# Designing a minibinder against a Trichoderma CENP-V/GFA domain

The target is a CENP-V/GFA domain-containing protein from Trichoderma, possibly one domain of a longer chain. Its binding site consists mostly of strands and loops, with hydrophobic side chains set among charged ones.

Target sequence: MTTGSCYCGKIKIEFTGEPERKAICHCSNCRHYTGSMFSNNYVIPSDRFKVFGDPKEISKIADSGKLIVNCFCGDCGTTMYRWGDAFGGKEGMRIIQSGILDDKNIIDDFRPDLEMFTEDRVKWIVVIDGLAQHEKMPQS

The starting binder, 72 residues long, meets this site mainly through its first and third helices: VKLDDDDYFALFLLFYLQQDDELLNSSSSSSGKAKKKRAKLSPKTRKVRARFKAAAREILREYEESQARQQQ

Backbone model:
């Protein structure tokens, strides 16, 4: 069982098993949403995920019309995870920010599978060897 | 219709999830050694994956339809 928490400790999450995907995203939305040079994401099915406490939610509508919900701690501001219609709704996937995990050794073990939006990678950030690389759009 | 970065995020994940499913379906006809880590999923997890795939396919369909209109 893997645990995570916000900076002040009031919001906690748990999940079981390995993430379905472990993805780094360099897109602009991820940089702004995280306040970091990229997002590092663990994709966990909702049936293996629990949240404790009352995170605040901020919604947006993606250009496709799909709801995206950002969940964060209202007391300390820590961005924690996303869900929404784009990810299968309430019974869909949770997109967890890896930096909130309590045990760094688990993060070390959950090496990313891929990097997305690599054309937007900040130029001084080194490419991670062995990951699938996708400049912008999936192959049709 | 345009897709934003969040839409593309979902599409990236869709392609990778579909790839895994295709490999799992074909592995029983090969040596049977492939897909050691994802051999079996719970019924609940399969439903969750199906819900995500459906949502992401809707996004993909809207993108493809918008590209077809631009080709006129």

All structures and binding effects described here are computed, not measured. Each trial mutates the current lead, the best design so far, and is compared with it. Mutated residues are the binder's, and the partners they touch are the target's.

## Trial 1: Position 2

Lys2 to Gly alters a loop residue that only grazes target Asp63 and Ser64. The variant is predicted to bind more tightly and becomes the current lead. Gly2 is equally peripheral, so its contacts do not explain the gain.

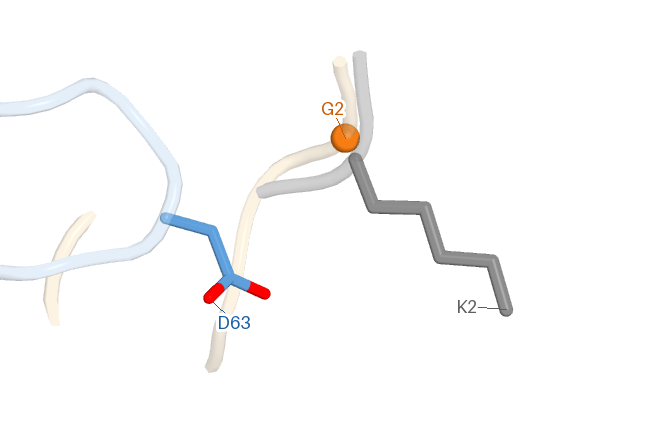
Lys2 to Gly near target Asp63, with the old side chain gray, the new one orange and target residues blue. In every panel, a dashed line is a polar contact in that particular model; only those that persist from model to model count as bonds in the text.

## Trial 2: Positions 16 and 17

Tyr16 to Leu and Leu17 to Pro change helix 1. Tyr16 rests against Arg21, Leu114, Ala132 and His134, hydrogen-bonding to the histidine, while Leu17 skims Glu20 and Met93. The result is a poorer predicted binder with no reliable placement. Proline may break the helix, though the lost tyrosine contacts could also matter.

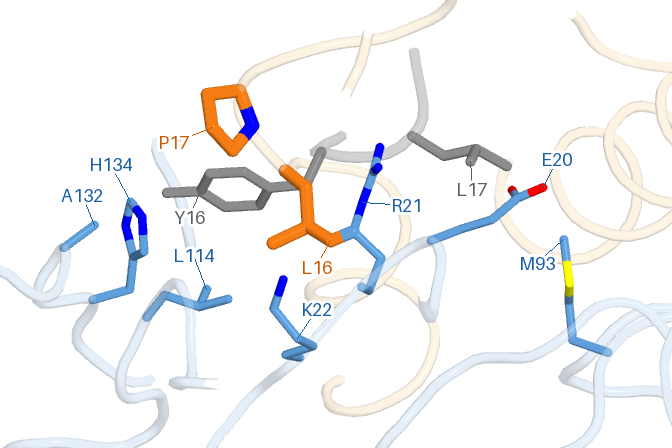
Tyr16 to Leu and Leu17 to Pro, with target Glu20, Arg21, Met93, Leu114 and His134.

## Trial 3: Position 59

Ile59 to Lys replaces a helix 3 residue lying against Lys66 and Ala86. This is predicted to be severely damaging, and no dependable complex emerges. The mutation probably trades hydrophobic packing for repulsion from target Lys66.

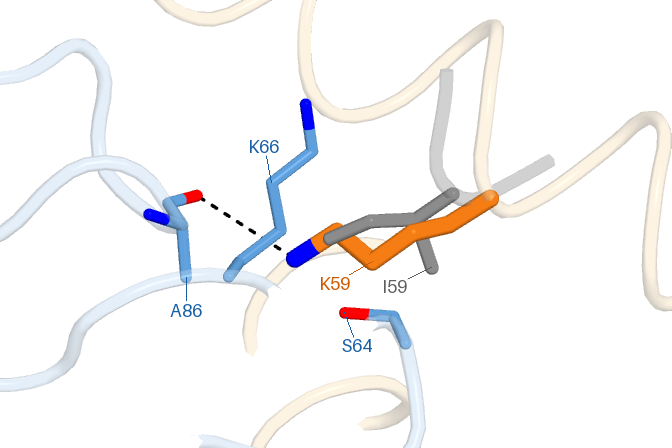
Ile59 to Lys, with target Ser64, Lys66 and Ala86.

## Trial 4: Positions 5, 11, 52 and 58

Asp5 to Asn, Leu11 to Tyr, Phe52 to Lys and Glu58 to Asp arrive together. Asp5 touches Cys27, Asn29 and Phe117; Leu11 meets Met137; Phe52 covers Phe87 and Met93; and Glu58 forms a salt bridge with Lys66. The design is expected to be a far weaker binder, its position uncertain. Lysine may suit the hydrophobic patch poorly, and aspartate may fall short of Lys66, but neither is tested alone.

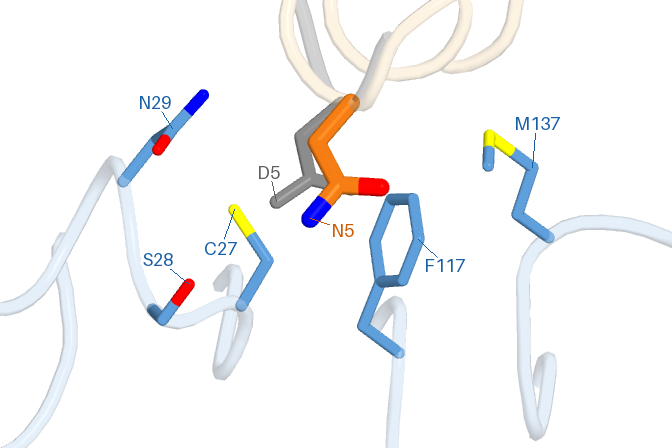
Asp5 to Asn, with target Cys27, Asn29 and Phe117.

## Trial 5: Positions 5, 7, 16 and 55

Asp5 to Asn now accompanies Asp7 to Tyr, Tyr16 to Val and Ala55 to Arg. Asp5 and Tyr16 sit as before, Asp7 hydrogen-bonds to the Asp63–Ser64 loop, and Ala55 lies just off Lys66 and Ala86. The combination is computed to be highly unfavorable and yields no convincing complex. Lost loop hydrogen bonds or crowding by arginine could contribute.

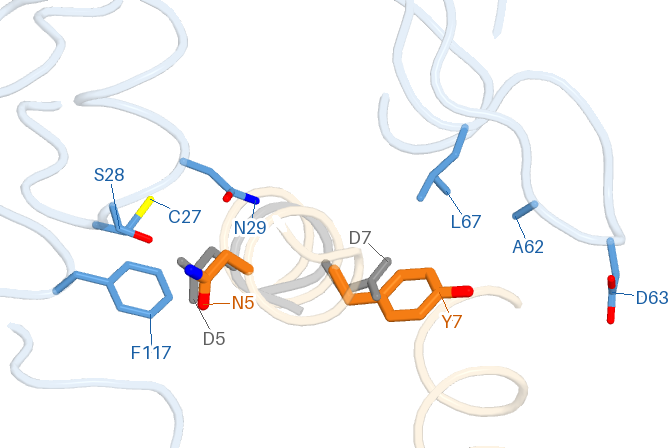
Asp5 to Asn and Asp7 to Tyr, with target Cys27, Asn29, Asp63 and Phe117.

## Trial 6: Positions 9 and 15

Phe9 to Trp is paired with Phe15 to Ala. Phe9 occupies a pocket lined by Cys25, Cys30, Asn41, Phe87, Ile95 and Met116, whereas Phe15 leans on Pro138. Predicted binding is about unchanged, so the current lead stays. Trp9 keeps most pocket contacts and Ala15 leaves the interface, suggesting that the pocket accepts a larger ring and that Phe15 adds little.

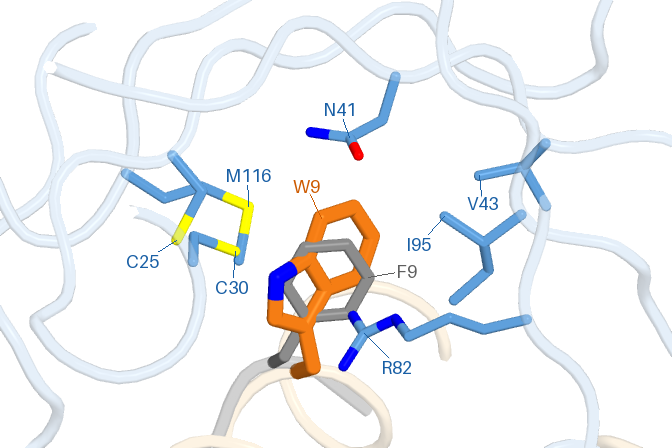
Phe9 to Trp, with target Cys25, Cys30, Asn41, Ile95 and Met116.

## Trial 7: Positions 9, 10, 12 and 48

The mutations are Phe9 to Tyr, Ala10 to Phe, Phe12 to Glu and Val48 to Met. Beside the Phe9 pocket, Ala10 touches Phe87, and Phe12 spans Met116, Phe117 and the His134–Pro138 region. Val48, in helix 3, nestles among Pro45, Asp47, Glu91, Gly92 and Met93. This variant is predicted to bind far more weakly and cannot be placed with confidence. Burying a charge at 12 or overfilling the space at 10 are plausible causes.

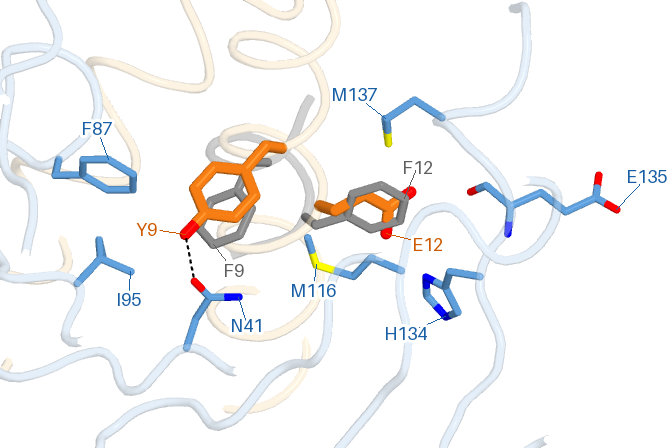
Phe9 to Tyr and Phe12 to Glu, with target Asn41, Phe87, Met116, His134 and Met137.

## Trial 8: Positions 5 and 52

Asp5 to Pro changes the start of helix 1, beside Cys27, Asn29 and Phe117, while Phe52 to Ala removes the ring over Phe87 and Met93. The pair is predicted to be advantageous and is carried forward. Pro5 keeps the same partners, and Ala52 retains Met93. Proline often suits a helix's first turn, and alanine may let helix 3 settle more easily, but their contributions cannot be separated.

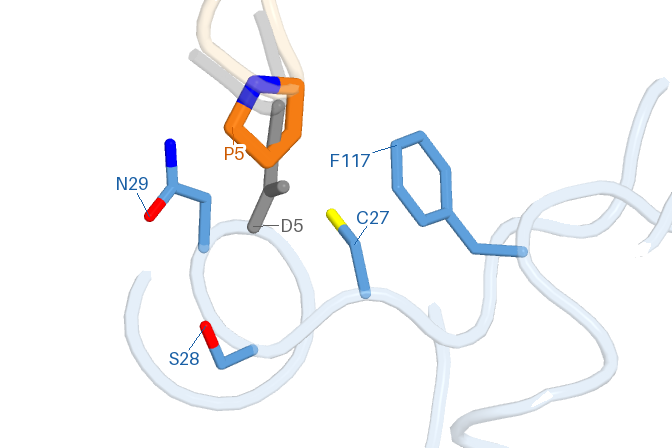
Asp5 to Pro, with target Cys27, Asn29 and Phe117.

## Trial 9: Positions 8, 16, 37 and 40

Tyr8 to Leu and Tyr16 to Arg join two helix 2 mutations, Lys37 to Ile and Lys40 to Arg. Tyr8 contacts Phe117, Lys136 and Met137, Tyr16 contacts Arg21, Leu114 and His134, and neither lysine holds the target steadily. The design is expected to be a stronger binder, and all four mutations enter the current lead.

Leu8 keeps its predecessor's partners, and Ile37 stays clear of the target. Arg16 forms a salt bridge with Asp113, and Arg40 pairs with Glu18 and Glu20. These attractions may outweigh the like charges nearby, target Arg21 and Arg48.

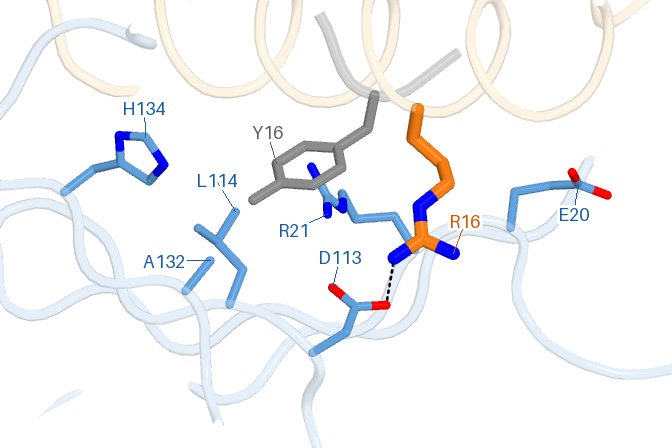
Tyr16 to Arg, with target Arg21, Asp113, Leu114 and His134.

## Trial 10: Position 9

Phe9 to Glu replaces the ring now enclosed by Ala23, Asn41, Val43, Phe87, Ile95 and Met116. The variant is a much poorer predicted binder. Glu9 touches Cys25 and forms a salt bridge with Arg82, while binder Asp6 loses its own bridge to that arginine. Exchanging one ion pair for another apparently cannot repay the lost hydrophobic packing.

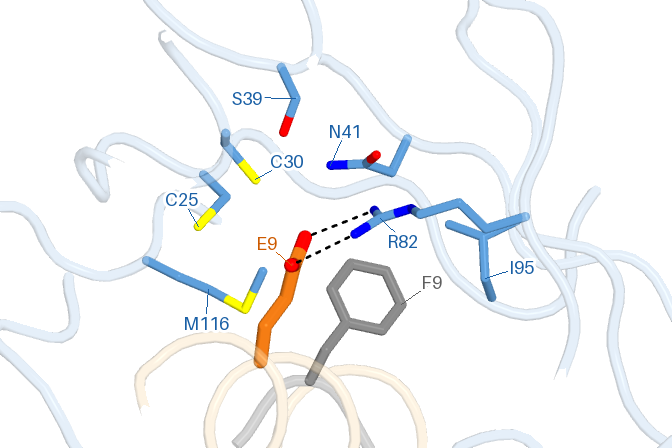
Phe9 to Glu, with target Cys25, Asn41, Arg82, Ile95 and Met116.

## Trial 11: Positions 8 and 13

Leu8 to Tyr restores the original residue against Phe117, Lys136 and Met137, and Leu13 to Ile alters a contact with Val43 and Met93. Both together are predicted to be tolerated, without displacing the current lead. Tyr8 keeps the same partners and Ile13 keeps Val43. Binder Leu17 picks up Met93, perhaps compensating.

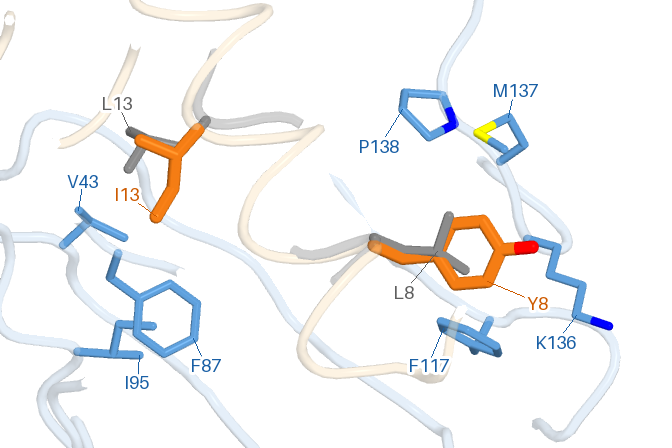
Leu8 to Tyr and Leu13 to Ile, with target Val43, Phe117, Lys136 and Met137.

## Trial 12: Positions 15, 46, 52 and 55

This trial combines Phe15 to Arg, Arg46 to Gln, Ala52 to Gln and Ala55 to Ser. Phe15 touches Pro138, Ala52 touches Met93 and Ala55 touches Ala86; Arg46 has no lasting partner. The set is computed to be unfavorable. Arg15 and Gln46 make no stable contact, Gln52 reaches Phe87 as well as Met93, and Ser55 adds a hydrogen bond to the Asp85 backbone. Polar groups on this hydrophobic patch may cost more in shed water than they return.

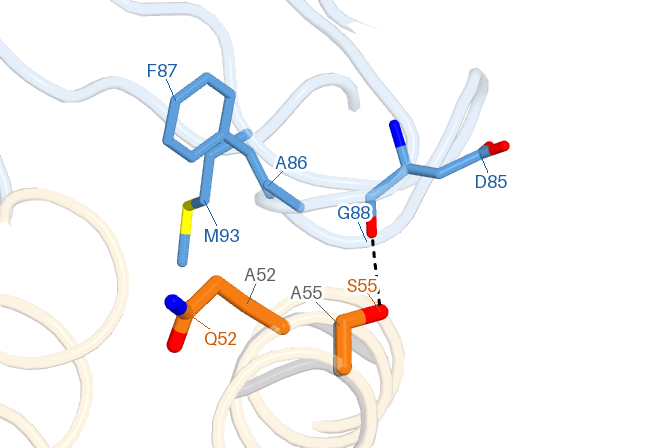
Ala55 to Ser and Ala52 to Gln, with target Asp85, Ala86, Phe87 and Met93.

## Trial 13: Positions 8 and 15

Leu8 to Tyr returns, again beside Phe117, Lys136 and Met137, with Phe15 to Glu at the Pro138 contact. Predicted binding hardly moves, and the current lead is retained. Tyr8 preserves its packing, while Glu15 forms a salt bridge with Arg21 that may merely offset the lost ring.

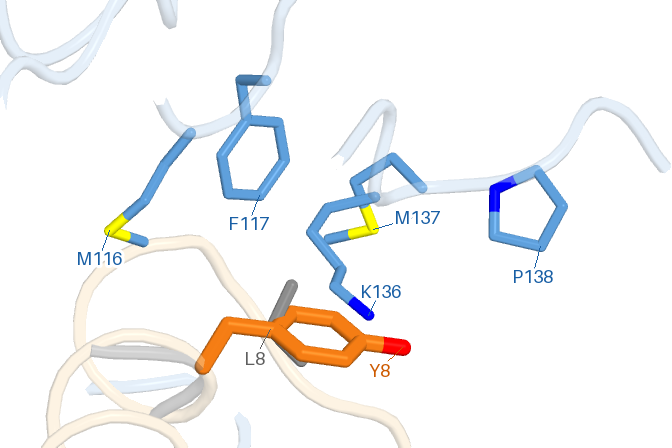
Leu8 to Tyr, with target Phe117, Lys136 and Met137.

## Trial 14: Position 44

Lys44 to Ala shortens a helix 3 residue resting on Asp47. The mutation is computed to be neutral and is not kept. Alanine still touches Asp47, so the lysine's charged tip probably contributes little.

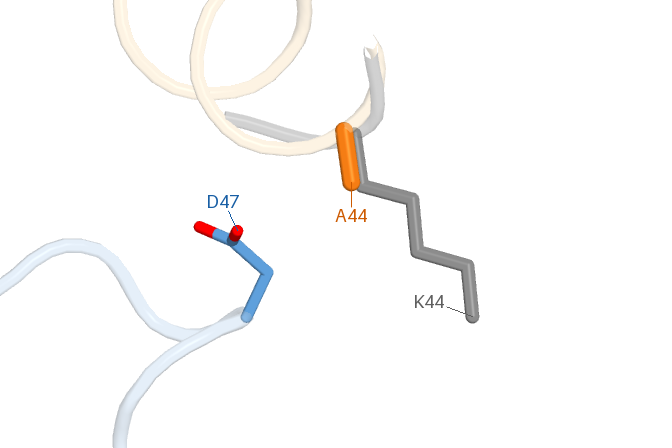
Lys44 to Ala, with target Asp47.

## Trial 15: Positions 10 and 48

Ala10 to Val enlarges a residue against Ala86 and Phe87. Val48 to Glu changes the one amid Pro45, Asp47, Glu91, Gly92 and Met93. The pair is predicted to be very damaging, leaving no credible binding arrangement. Glutamate is likely repelled by Asp47 and Glu91, and valine may crowd its site.

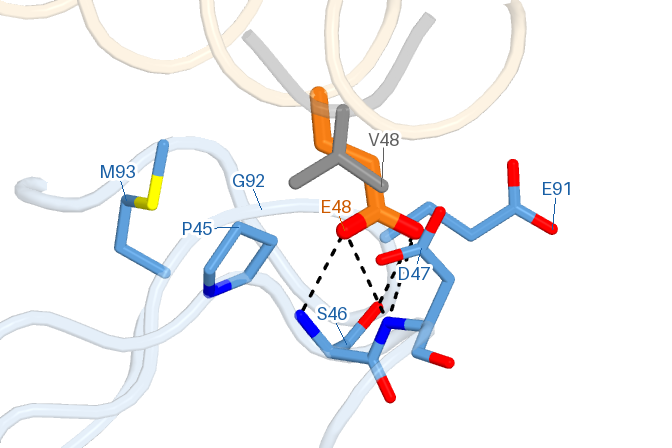
Val48 to Glu, with target Pro45, Asp47, Glu91 and Met93.

## Trial 16: Positions 9 and 42

Phe9 to Tyr adds a hydroxyl to the pocket ring, and Ser42 to His replaces a loop residue hydrogen-bonded to Asp47. The variant is predicted to bind much more weakly. Tyr9 remains in the pocket and hydrogen-bonds to Asn41, but His42 only brushes Asp47, and binder Arg16 loses its bridge to Asp113. Either the buried hydroxyl or the lost serine bond could be responsible.

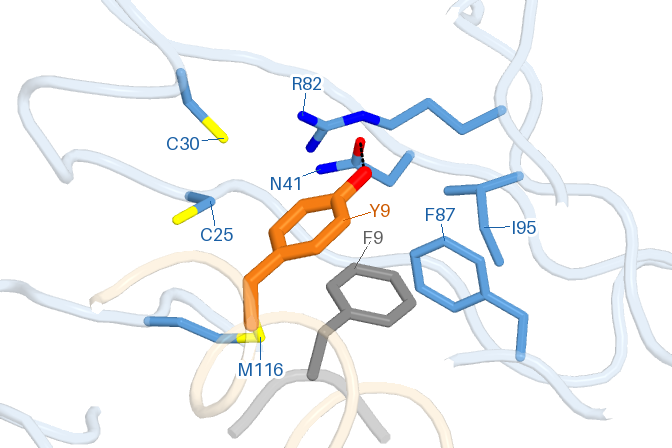
Phe9 to Tyr, with target Asn41, Arg82, Phe87, Ile95 and Met116.

## What this target wants

The best design comes from trial 9 and is a far better predicted binder than the start, with a confidently modelled interface. It carries Gly2, Pro5, Leu8, Arg16, Ile37, Arg40 and Ala52.

Final sequence: VGLDPDDLFALFLLFRLQQDDELLNSSSSSSGKAKKIRARLSPKTRKVRARAKAAAREILREYEESQARQQQ

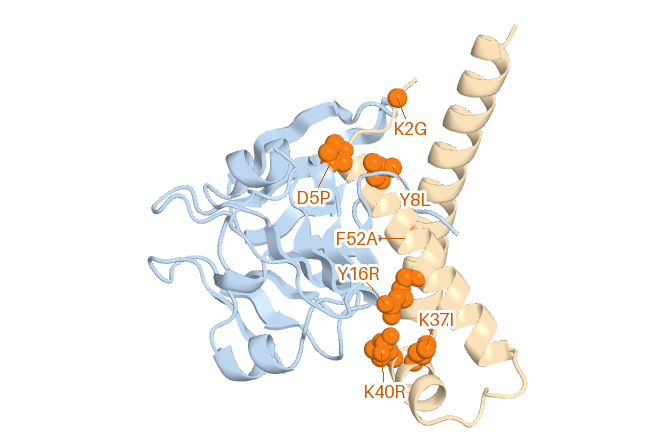
The whole final complex, with the target pale blue, the binder pale orange and side chains that differ from the start as orange spheres.

The predictions favor a hydrophobic center on binder helix 1: phenylalanine or perhaps tryptophan at 9, small Ala10, aromatic Phe12, and leucine or isoleucine at 13. On helix 3 they favor nonpolar Val48, Ala52, Ala55 and Ile59.

Around this center, the favored design pairs binder Asp4 and Asp6 with target Lys60 and Arg82, and binder Glu58 with target Lys66. Binder Arg16 and Arg40 meet acidic target residues, while binder Asp7 and Ser42 supply hydrogen bonds. Binder positions 8, 15 and 44 appear permissive, and proline suits position 5.

The clearest things to avoid, according to the predictions, are glutamate at 9 and lysine at 59, each tested alone. Combined mutations also cast suspicion on tyrosine at 9, bulk at 10, acids at 12 or 48, proline at 17 and polar residues at 52.